# An antibody Fv against a barstar-domain protein

The surface covered by this antibody Fv consists mostly of short helical stretches, neighbouring loops and a C-terminal tail. It belongs to a barstar (barnase inhibitor) domain-containing protein from Flavobacteriia. Every structure and outcome here comes from computation, with no affinity measured.

Target sequence: MHELKPHSGWESRYRATEDPRCPFYLEQGAPEMGYHRMYDFVIHPEWDSVGCETLFVKQLFADYEQGYVVLELIGEWNDAIHNDVMEVKRRFADPLLVQGIDKFLLIADNLLNFHAGESDYYAEWAEETEGGWVVMLNARDHVLQDLADARLTRYLWAGERYRFGGWRAQDPLALCQGVDQMIQRQLGF

Starting design, the initial running best: VH: EVKLVESGGGLVQPGGSLRLACATSGFKSSDGRFSWVRQPPGKALEWLGFIGTKSQGNTTEYSASVKGRFTISRDNSQSSLYLQMNTLRAEDSATYYCARLYFYDTLLTVYWGQGTLVTVSA VL: DIVMTQSPSSLAVSAGEKVTMNCKSSQSLFDEDLGINFFAWYQQKPGQSPKLLIYWASNRASGVPDRFTGSGSGTDFALTISSVQAEDLAVYYCKQHYSGVTFGGGTKLEIK

In silico complex, binder last:
Amino acid sequence: MHELKPHSGWESRYRATEDPRCPFYLEQGAPEMGYHRMYDFVIHPEWDSVGCETLFVKQLFADYEQGYVVLELIGEWNDAIHNDVMEVKRRFADPLLVQGIDKFLLIADNLLNFHAGESDYYAEWAEETEGGWVVMLNARDHVLQDLADARLTRYLWAGERYRFGGWRAQDPLALCQGVDQMIQRQLGF
Amino acid sequence: EVKLVESGGGLVQPGGSLRLACATSGFKSSDGRFSWVRQPPGKALEWLGFIGTKSQGNTTEYSASVKGRFTISRDNSQSSLYLQMNTLRAEDSATYYCARLYFYDTLLTVYWGQGTLVTVSA
Amino acid sequence: DIVMTQSPSSLAVSAGEKVTMNCKSSQSLFDEDLGINFFAWYQQKPGQSPKLLIYWASNRASGVPDRFTGSGSGTDFALTISSVQAEDLAVYYCKQHYSGVTFGGGTKLEIK
Repeated sequence: MHELKPHSGWESRYRATEDPRCPFYLEQGAPEMGYHRMYDFVIHPEWDSVGCETLFVKQLFADYEQGYVVLELIGEWNDAIHNDVMEVKRRFADPLLVQGIDKFLLIADNLLNFHAGESDYYAEWAEETEGGWVVMLNARDHVLQDLADARLTRYLWAGERYRFGGWRAQDPLALCQGVDQMIQRQLGF
Repeated sequence: EVKLVESGGGLVQPGGSLRLACATSGFKSSDGRFSWVRQPPGKALEWLGFIGTKSQGNTTEYSASVKGRFTISRDNSQSSLYLQMNTLRAEDSATYYCARLYFYDTLLTVYWGQGTLVTVSA
Repeated sequence: DIVMTQSPSSLAVSAGEKVTMNCKSSQSLFDEDLGINFFAWYQQKPGQSPKLLIYWASNRASGVPDRFTGSGSGTDFALTISSVQAEDLAVYYCKQHYSGVTFGGGTKLEIK
């Protein structure tokens, strides 16, 4: 039995359960919810539901002064059937945008599938992170292809260049700053 | 919409100092990487330096031609960028631009100000 | 410093003609980890601020017509205008941002 937990190595730097500005603050640490099941996976109760049926998340880090947040993903992101981007945008991104977050790092190692649909939410998110970014790190090849086929890479930074298997060993602020430097360097000046 | 406006140019004697300002408006966040670029009359563009984002520590980098004489700074509370120019020389005479890269709606754009003219002459 | 050499320094063509101008860098601008060239083309019309045309060697910037095409990789880059129009009268600058930032000397395009 394989049990997938969110990354816990950053808890000395940041605990979402101690952050009242975290969108999932009131929903975290509820072990009576039990394990979620998705496909052959048993989803550990430490993962938060973002209002999606097949997508689960965990906020691993936030720095409100510098505008960074890191969200780990697991499961299936399905816009076609469930409009999952709406739930992510409204329940996770919007509250953080109000708090001054404009740089969103989405850890996609465990994002198993992505299914595109018709949606304005990616464009809205990109517009509202003016001067910042939304980056999907470590997306799987078929997820990258699906994003590209749907032309969503015009709103999200994703691709072969956003692969970093060693991210768990990094300081979370240093990781965010490294991604920001990589984005700014690619844009020039 | 988004706008950059340079000011503070003018006539100055060699060895003098001048402070240019770049007022920004229309950006959601003033926390971006900005560059100063100059262009002597009838000549090519020359990059002078940048200031990085607050998340990068507001680090600066300068071209060799101006390092030690020019200083880039910002005041995010006033949405303004500054170029302090000291020990000015005749070859510093140019139109000075501020610029910012902007990625929005899948397309990269660079916003430039209209420029401010600096003339260094005895 | 990375040196950017543009050729020709000027050229004149008739409206509707195809033009190609070149830029060569003193070292490779291709980043193998990121898979991009740290190279751009700018257009500067008389009396105006520069305008970004092409980024990452081949991507058109916002609002740039399809007649502008960037190509090349590593050290050799080209800008092609497939059917030159009167409003394309400008100086075209290449730029690298692989290490520091350096502009080329420019190619002046005139319409006969």

Numbering is sequential along each chain. Binder residues are marked heavy-chain or light-chain; unmarked residues are the target's.

## The heavy-chain loops and the target's tail

The first mutant has heavy-chain S to Q at position 55, Y to E at 102 and T to Q at 106, plus light-chain W to M at 56. The serine contacts Q66, Y68, Q177 and D180, the tyrosine E130, the threonine R154, and the tryptophan W157 and Q186. In predicted binding, this set is a step backward from the running best. No reliable pose emerges, and no single replacement can be blamed.

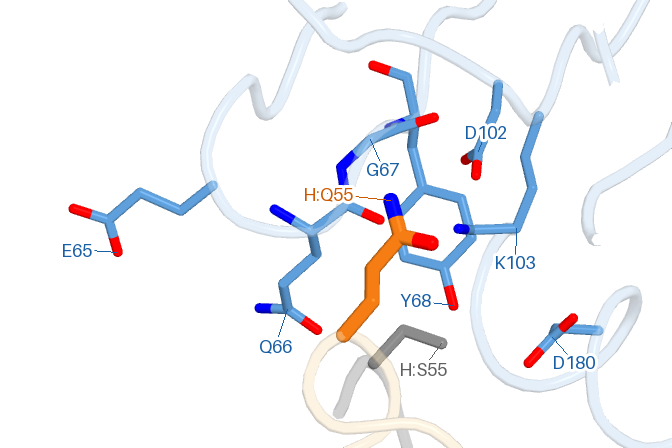
Heavy-chain S to Q at position 55 is overlaid on the earlier pose near Q66, Y68 and D180, with the old side chain gray, the new orange and target residues blue. Throughout, dashed lines are the polar contacts of just the one model drawn; the text follows the consensus of the predictions, so the two can differ.

Next come heavy-chain F to N at position 103 and L to V at 107, both in CDR-H3. The phenylalanine lies against W157 and L187; the leucine has no consistent partner. The computed outcome is a gain in binding, and both are carried forward. The asparagine keeps the same neighbours, and heavy-chain T106 adds a hydrogen bond to the R154 backbone, although bonds to Y68 and D180 disappear. Smaller side chains may let the loop settle better.

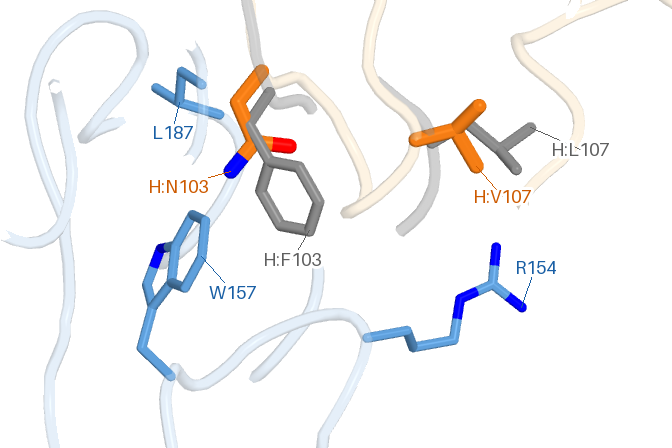
Heavy-chain F to N at position 103 and L to V at 107 appear with R154, W157 and L187.

Heavy-chain V to D at position 110 alters a residue resting against the terminal F189. Introducing it is predicted to leave binding intact, so the running best stays. The aspartate only grazes F189, but light-chain Y42 now meets the ring, perhaps compensating.

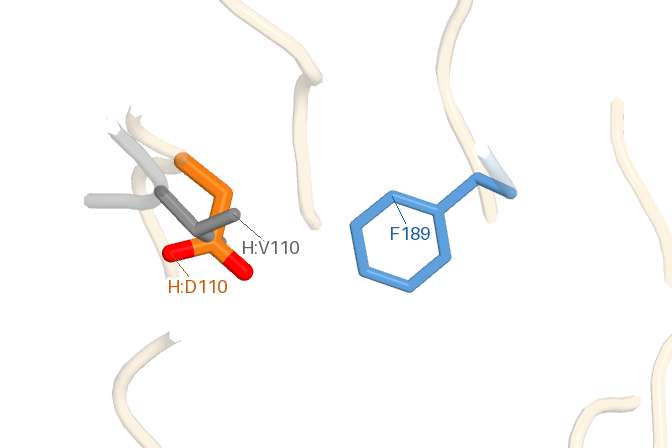
Heavy-chain V to D at position 110 is shown beside F189.

Another mutant combines heavy-chain K to L at position 28, S to A at 55, Q to E at 56 and T to V at 106. The old residues touch E127 and E130, Q66, Q184, and R154, respectively. This binder is predicted to underperform the running best by far, and cannot be placed with confidence. Losing the threonine hydroxyl, or shifting charge near target carboxylates, may contribute.

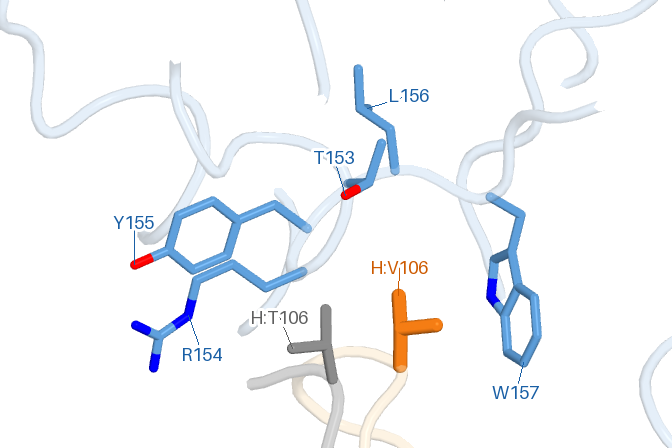
Heavy-chain T to V at position 106 is drawn with T153 through W157.

Heavy-chain S to K at position 55 changes a CDR-H2 residue now touching only Q66. For modelled binding, it is neither a gain nor a loss, and is not kept. The lysine forms a salt bridge with D102 and hydrogen-bonds to the G100 backbone, but nearby K103 may repel it enough to cancel the benefit.

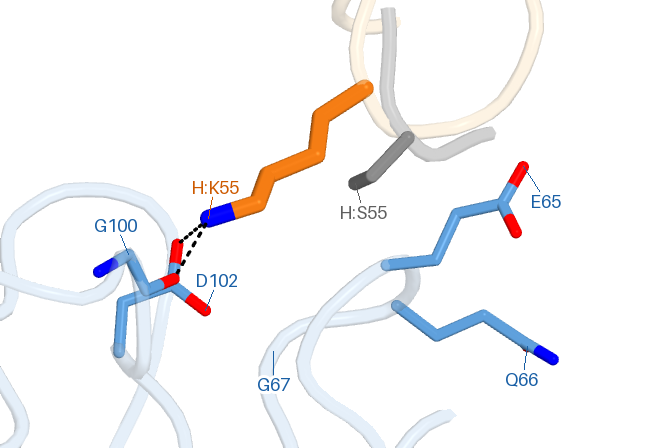
Heavy-chain S to K at position 55 appears near Q66, G100 and D102, with the old binder overlaid on the new pose.

## The CDR-H3 tip and the interface rim

Heavy-chain D to G at position 105 removes a side chain that forms a salt bridge with R154 and leans on Y155. The predicted outcome is a large gain in binding, making this the running best. The glycine backbone hydrogen-bonds to W157, and light-chain K95 bonds to the F189 backbone. Glycine's small size and flexibility probably allow a closer fit worth more than the salt bridge.

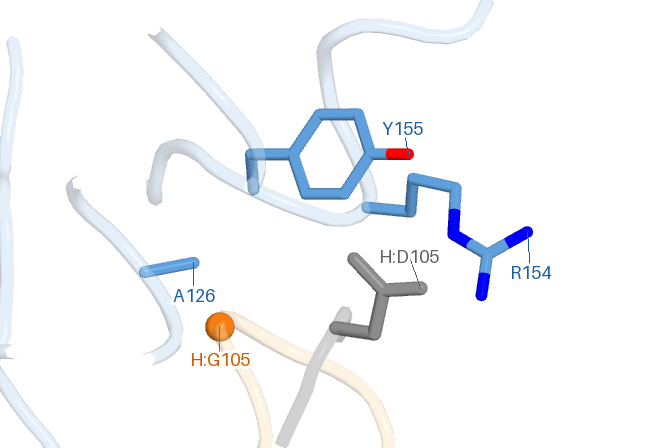
Heavy-chain D to G at position 105 appears with A126, R154 and Y155, with the old binder overlaid on the new pose.

The next mutant joins heavy-chain S to P at position 55 and Y to R at 102 with light-chain L to N at 34 and I to T at 36. The serine touches Q66, the tyrosine E130, the leucine R161, M182, R185 and Q186, and the isoleucine Q186. Introducing these is expected to leave binding about level, and none is kept. The arginine pairs with E130 and the asparagine hydrogen-bonds to Q186, while the proline and threonine make little contact. New polar bonds may merely offset lost packing.

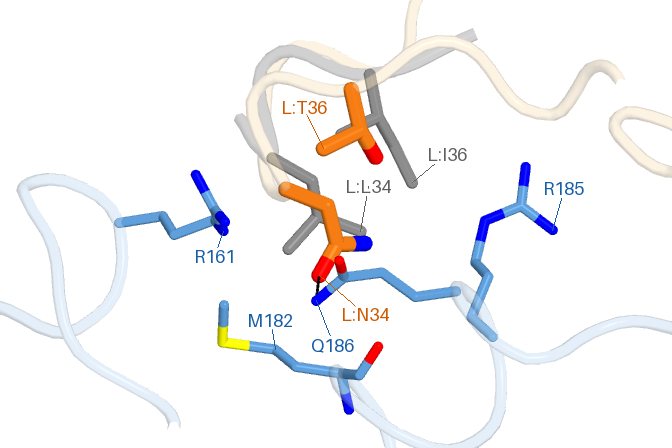
Light-chain L to N at position 34 and I to T at 36 are shown with R161, M182, R185 and Q186.

Heavy-chain S to Q at position 55 now appears alone, again replacing the serine against Q66. In the prediction, this binder matches the running best, which stays. The glutamine hydrogen-bonds to the Q66 backbone, while light-chain D31 loses its salt bridge with R185. This position seems tolerant, hinting that the first mutant's trouble lies in its other replacements.

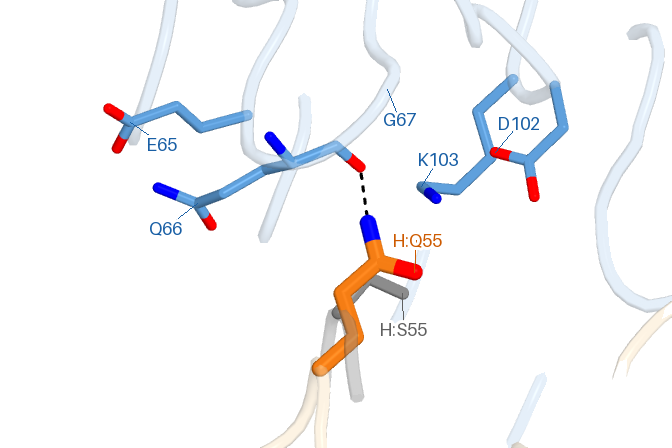
Heavy-chain S to Q at position 55 is shown near E65, Q66 and D102.

Light-chain D to E at position 33 lengthens a CDR-L1 residue that just brushes R161. In computed binding, it is neither ahead nor behind, and is dropped. The glutamate hardly reaches R161 either, probably lying too far out to matter.

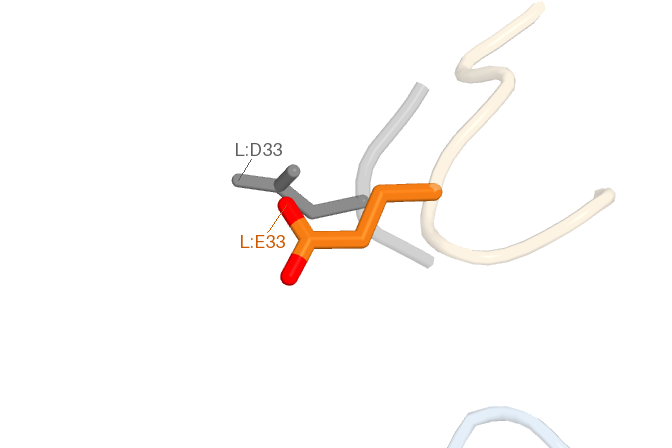
Light-chain D to E at position 33 is shown with no target residue close enough to draw.

Heavy-chain R to V at position 33, S to K at 55 and G to D at 105 arrive with light-chain V to F at 101. The old residues meet Q184, Q66, W157 and, faintly, F189, respectively. The predicted outcome is a large loss of binding, with no trustworthy pose. Reversing the earlier glycine replacement is a plausible cause, though it is not isolated here.

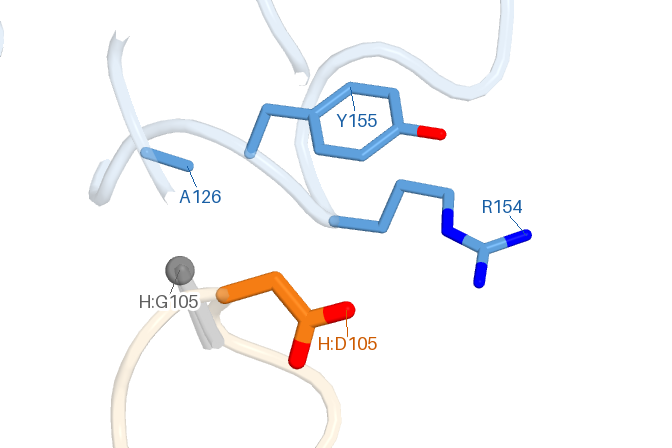
Heavy-chain G to D at position 105 is drawn with A126, R154 and Y155.

Heavy-chain G to W at position 105 puts a bulky ring on the residue whose backbone bonds to W157. Introducing it is predicted to lower binding sharply. The tryptophan presses against A126, E127 and Y155, but the W157 bond vanishes and heavy-chain Y104 leaves A126. Bulk here apparently pushes the loop out of place.

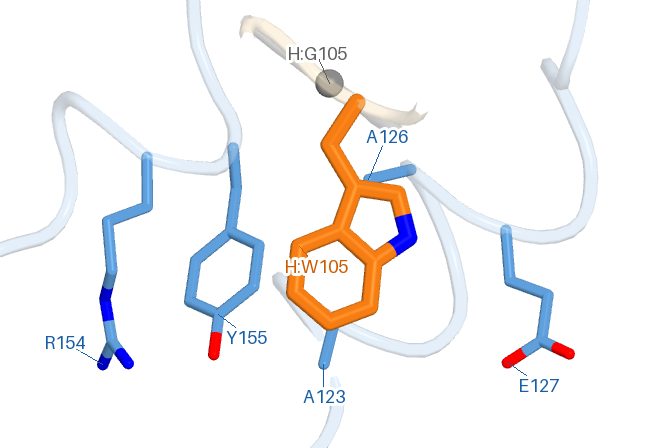
Heavy-chain G to W at position 105 is shown among A126, E127, R154 and Y155.

A further mutant carries heavy-chain L to Y at position 101, N to D at 103 and G to Q at 105, plus light-chain W to L at 56. The leucine touches L187 and G188, the glycine W157, and the tryptophan W157 and Q186; the asparagine touches L187 and by now bonds to the G131 and G132 backbones. This binder is predicted to fall far short of the running best, and has no dependable pose. Losing glycine may again matter, and aspartate cannot donate hydrogen bonds as asparagine's amide does.

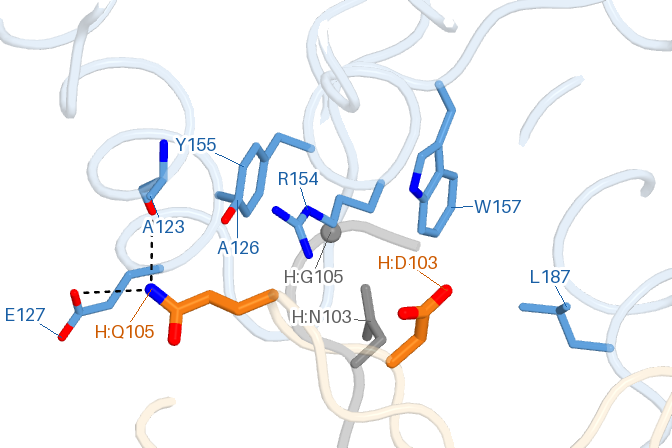
Heavy-chain N to D at position 103 and G to Q at 105 appear with R154, Y155, W157 and L187.

## The surface around E130

Heavy-chain S to N at position 29, L to V at 101, Y to F at 102 and Y to I at 104 come together. The serine skims E130, the leucine touches L187 and G188, the first tyrosine E130, and the second A123, A126, E127 and Y155. In predicted binding, the set improves on the running best and replaces it. The asparagine hydrogen-bonds to D102, the valine meets L187 and F189, the phenylalanine stays on E130, and the isoleucine keeps A126 and E127. Heavy-chain N103 gains a backbone-to-backbone bond with G131, suggesting that a trimmer loop seats better, though the credit cannot be divided.

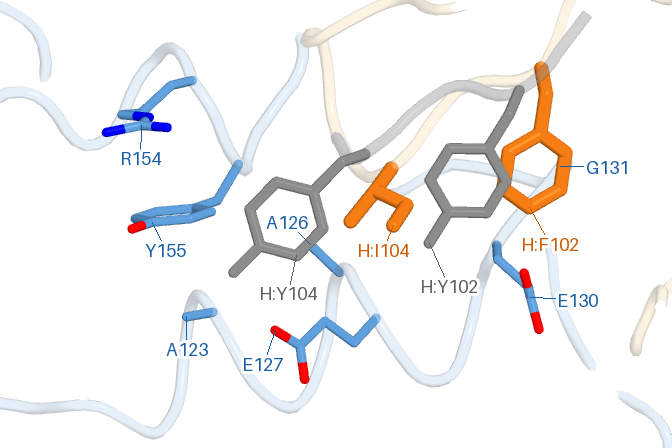
Heavy-chain Y to I at position 104 and Y to F at 102 are shown with A126, E127, E130 and Y155.

Heavy-chain K to Y at position 28 changes a CDR-H1 residue that lies against E130 and bonds to it through its backbone. The computed outcome is no real change in binding, so the lysine stays. Tyrosine keeps both contacts, suggesting the positive charge contributes little.

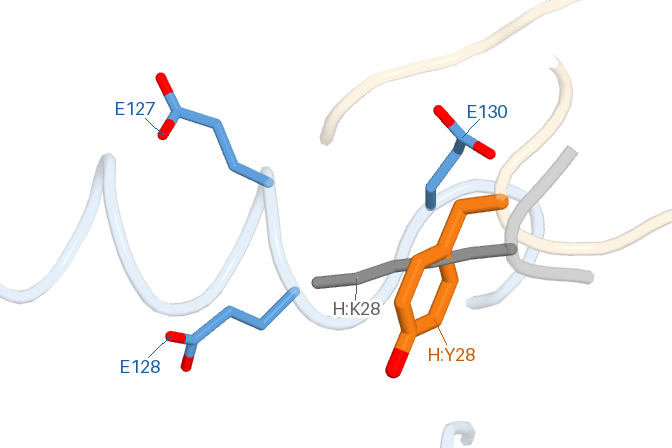
Heavy-chain K to Y at position 28 appears with E127, E128 and E130.

## The whole interface

The overall best, predicted to bind far better than the start, carries the heavy-chain replacements N29, V101, F102, N103, I104, G105 and V107.

Final design: VH: EVKLVESGGGLVQPGGSLRLACATSGFKNSDGRFSWVRQPPGKALEWLGFIGTKSQGNTTEYSASVKGRFTISRDNSQSSLYLQMNTLRAEDSATYYCARVFNIGTVLTVYWGQGTLVTVSA VL: DIVMTQSPSSLAVSAGEKVTMNCKSSQSLFDEDLGINFFAWYQQKPGQSPKLLIYWASNRASGVPDRFTGSGSGTDFALTISSVQAEDLAVYYCKQHYSGVTFGGGTKLEIK

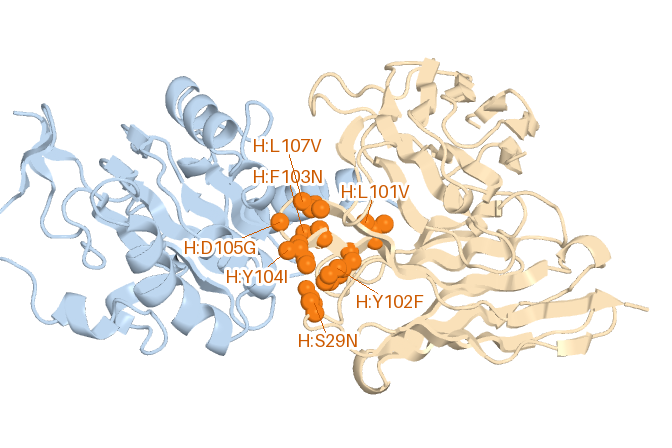
The final complex shows the target in pale blue, the binder in pale orange and side chains differing from the start as orange spheres.

The predictions favor a hydrophobic cradle for L187 and F189, including heavy-chain V37, V101, L108 and W112 and light-chain F103. Light-chain W56 covers W157 and Q186, and light-chain D31 pairs with R185, though neither is tested alone.

Most clearly, they favor glycine at heavy-chain 105, within a compact CDR-H3 rich in backbone hydrogen bonds. The best model flanks it with an amide at 103 for G131 and G132, nonpolar side chains at 102 and 104 against E130 and A126, and threonine at 106 for T153 and R154. Heavy-chain positions 28, 55 and 110 and light-chain 33 tolerate the single replacements tried. The predictions argue against bulk or an acid at heavy-chain 105, and against assuming that another salt bridge means tighter binding.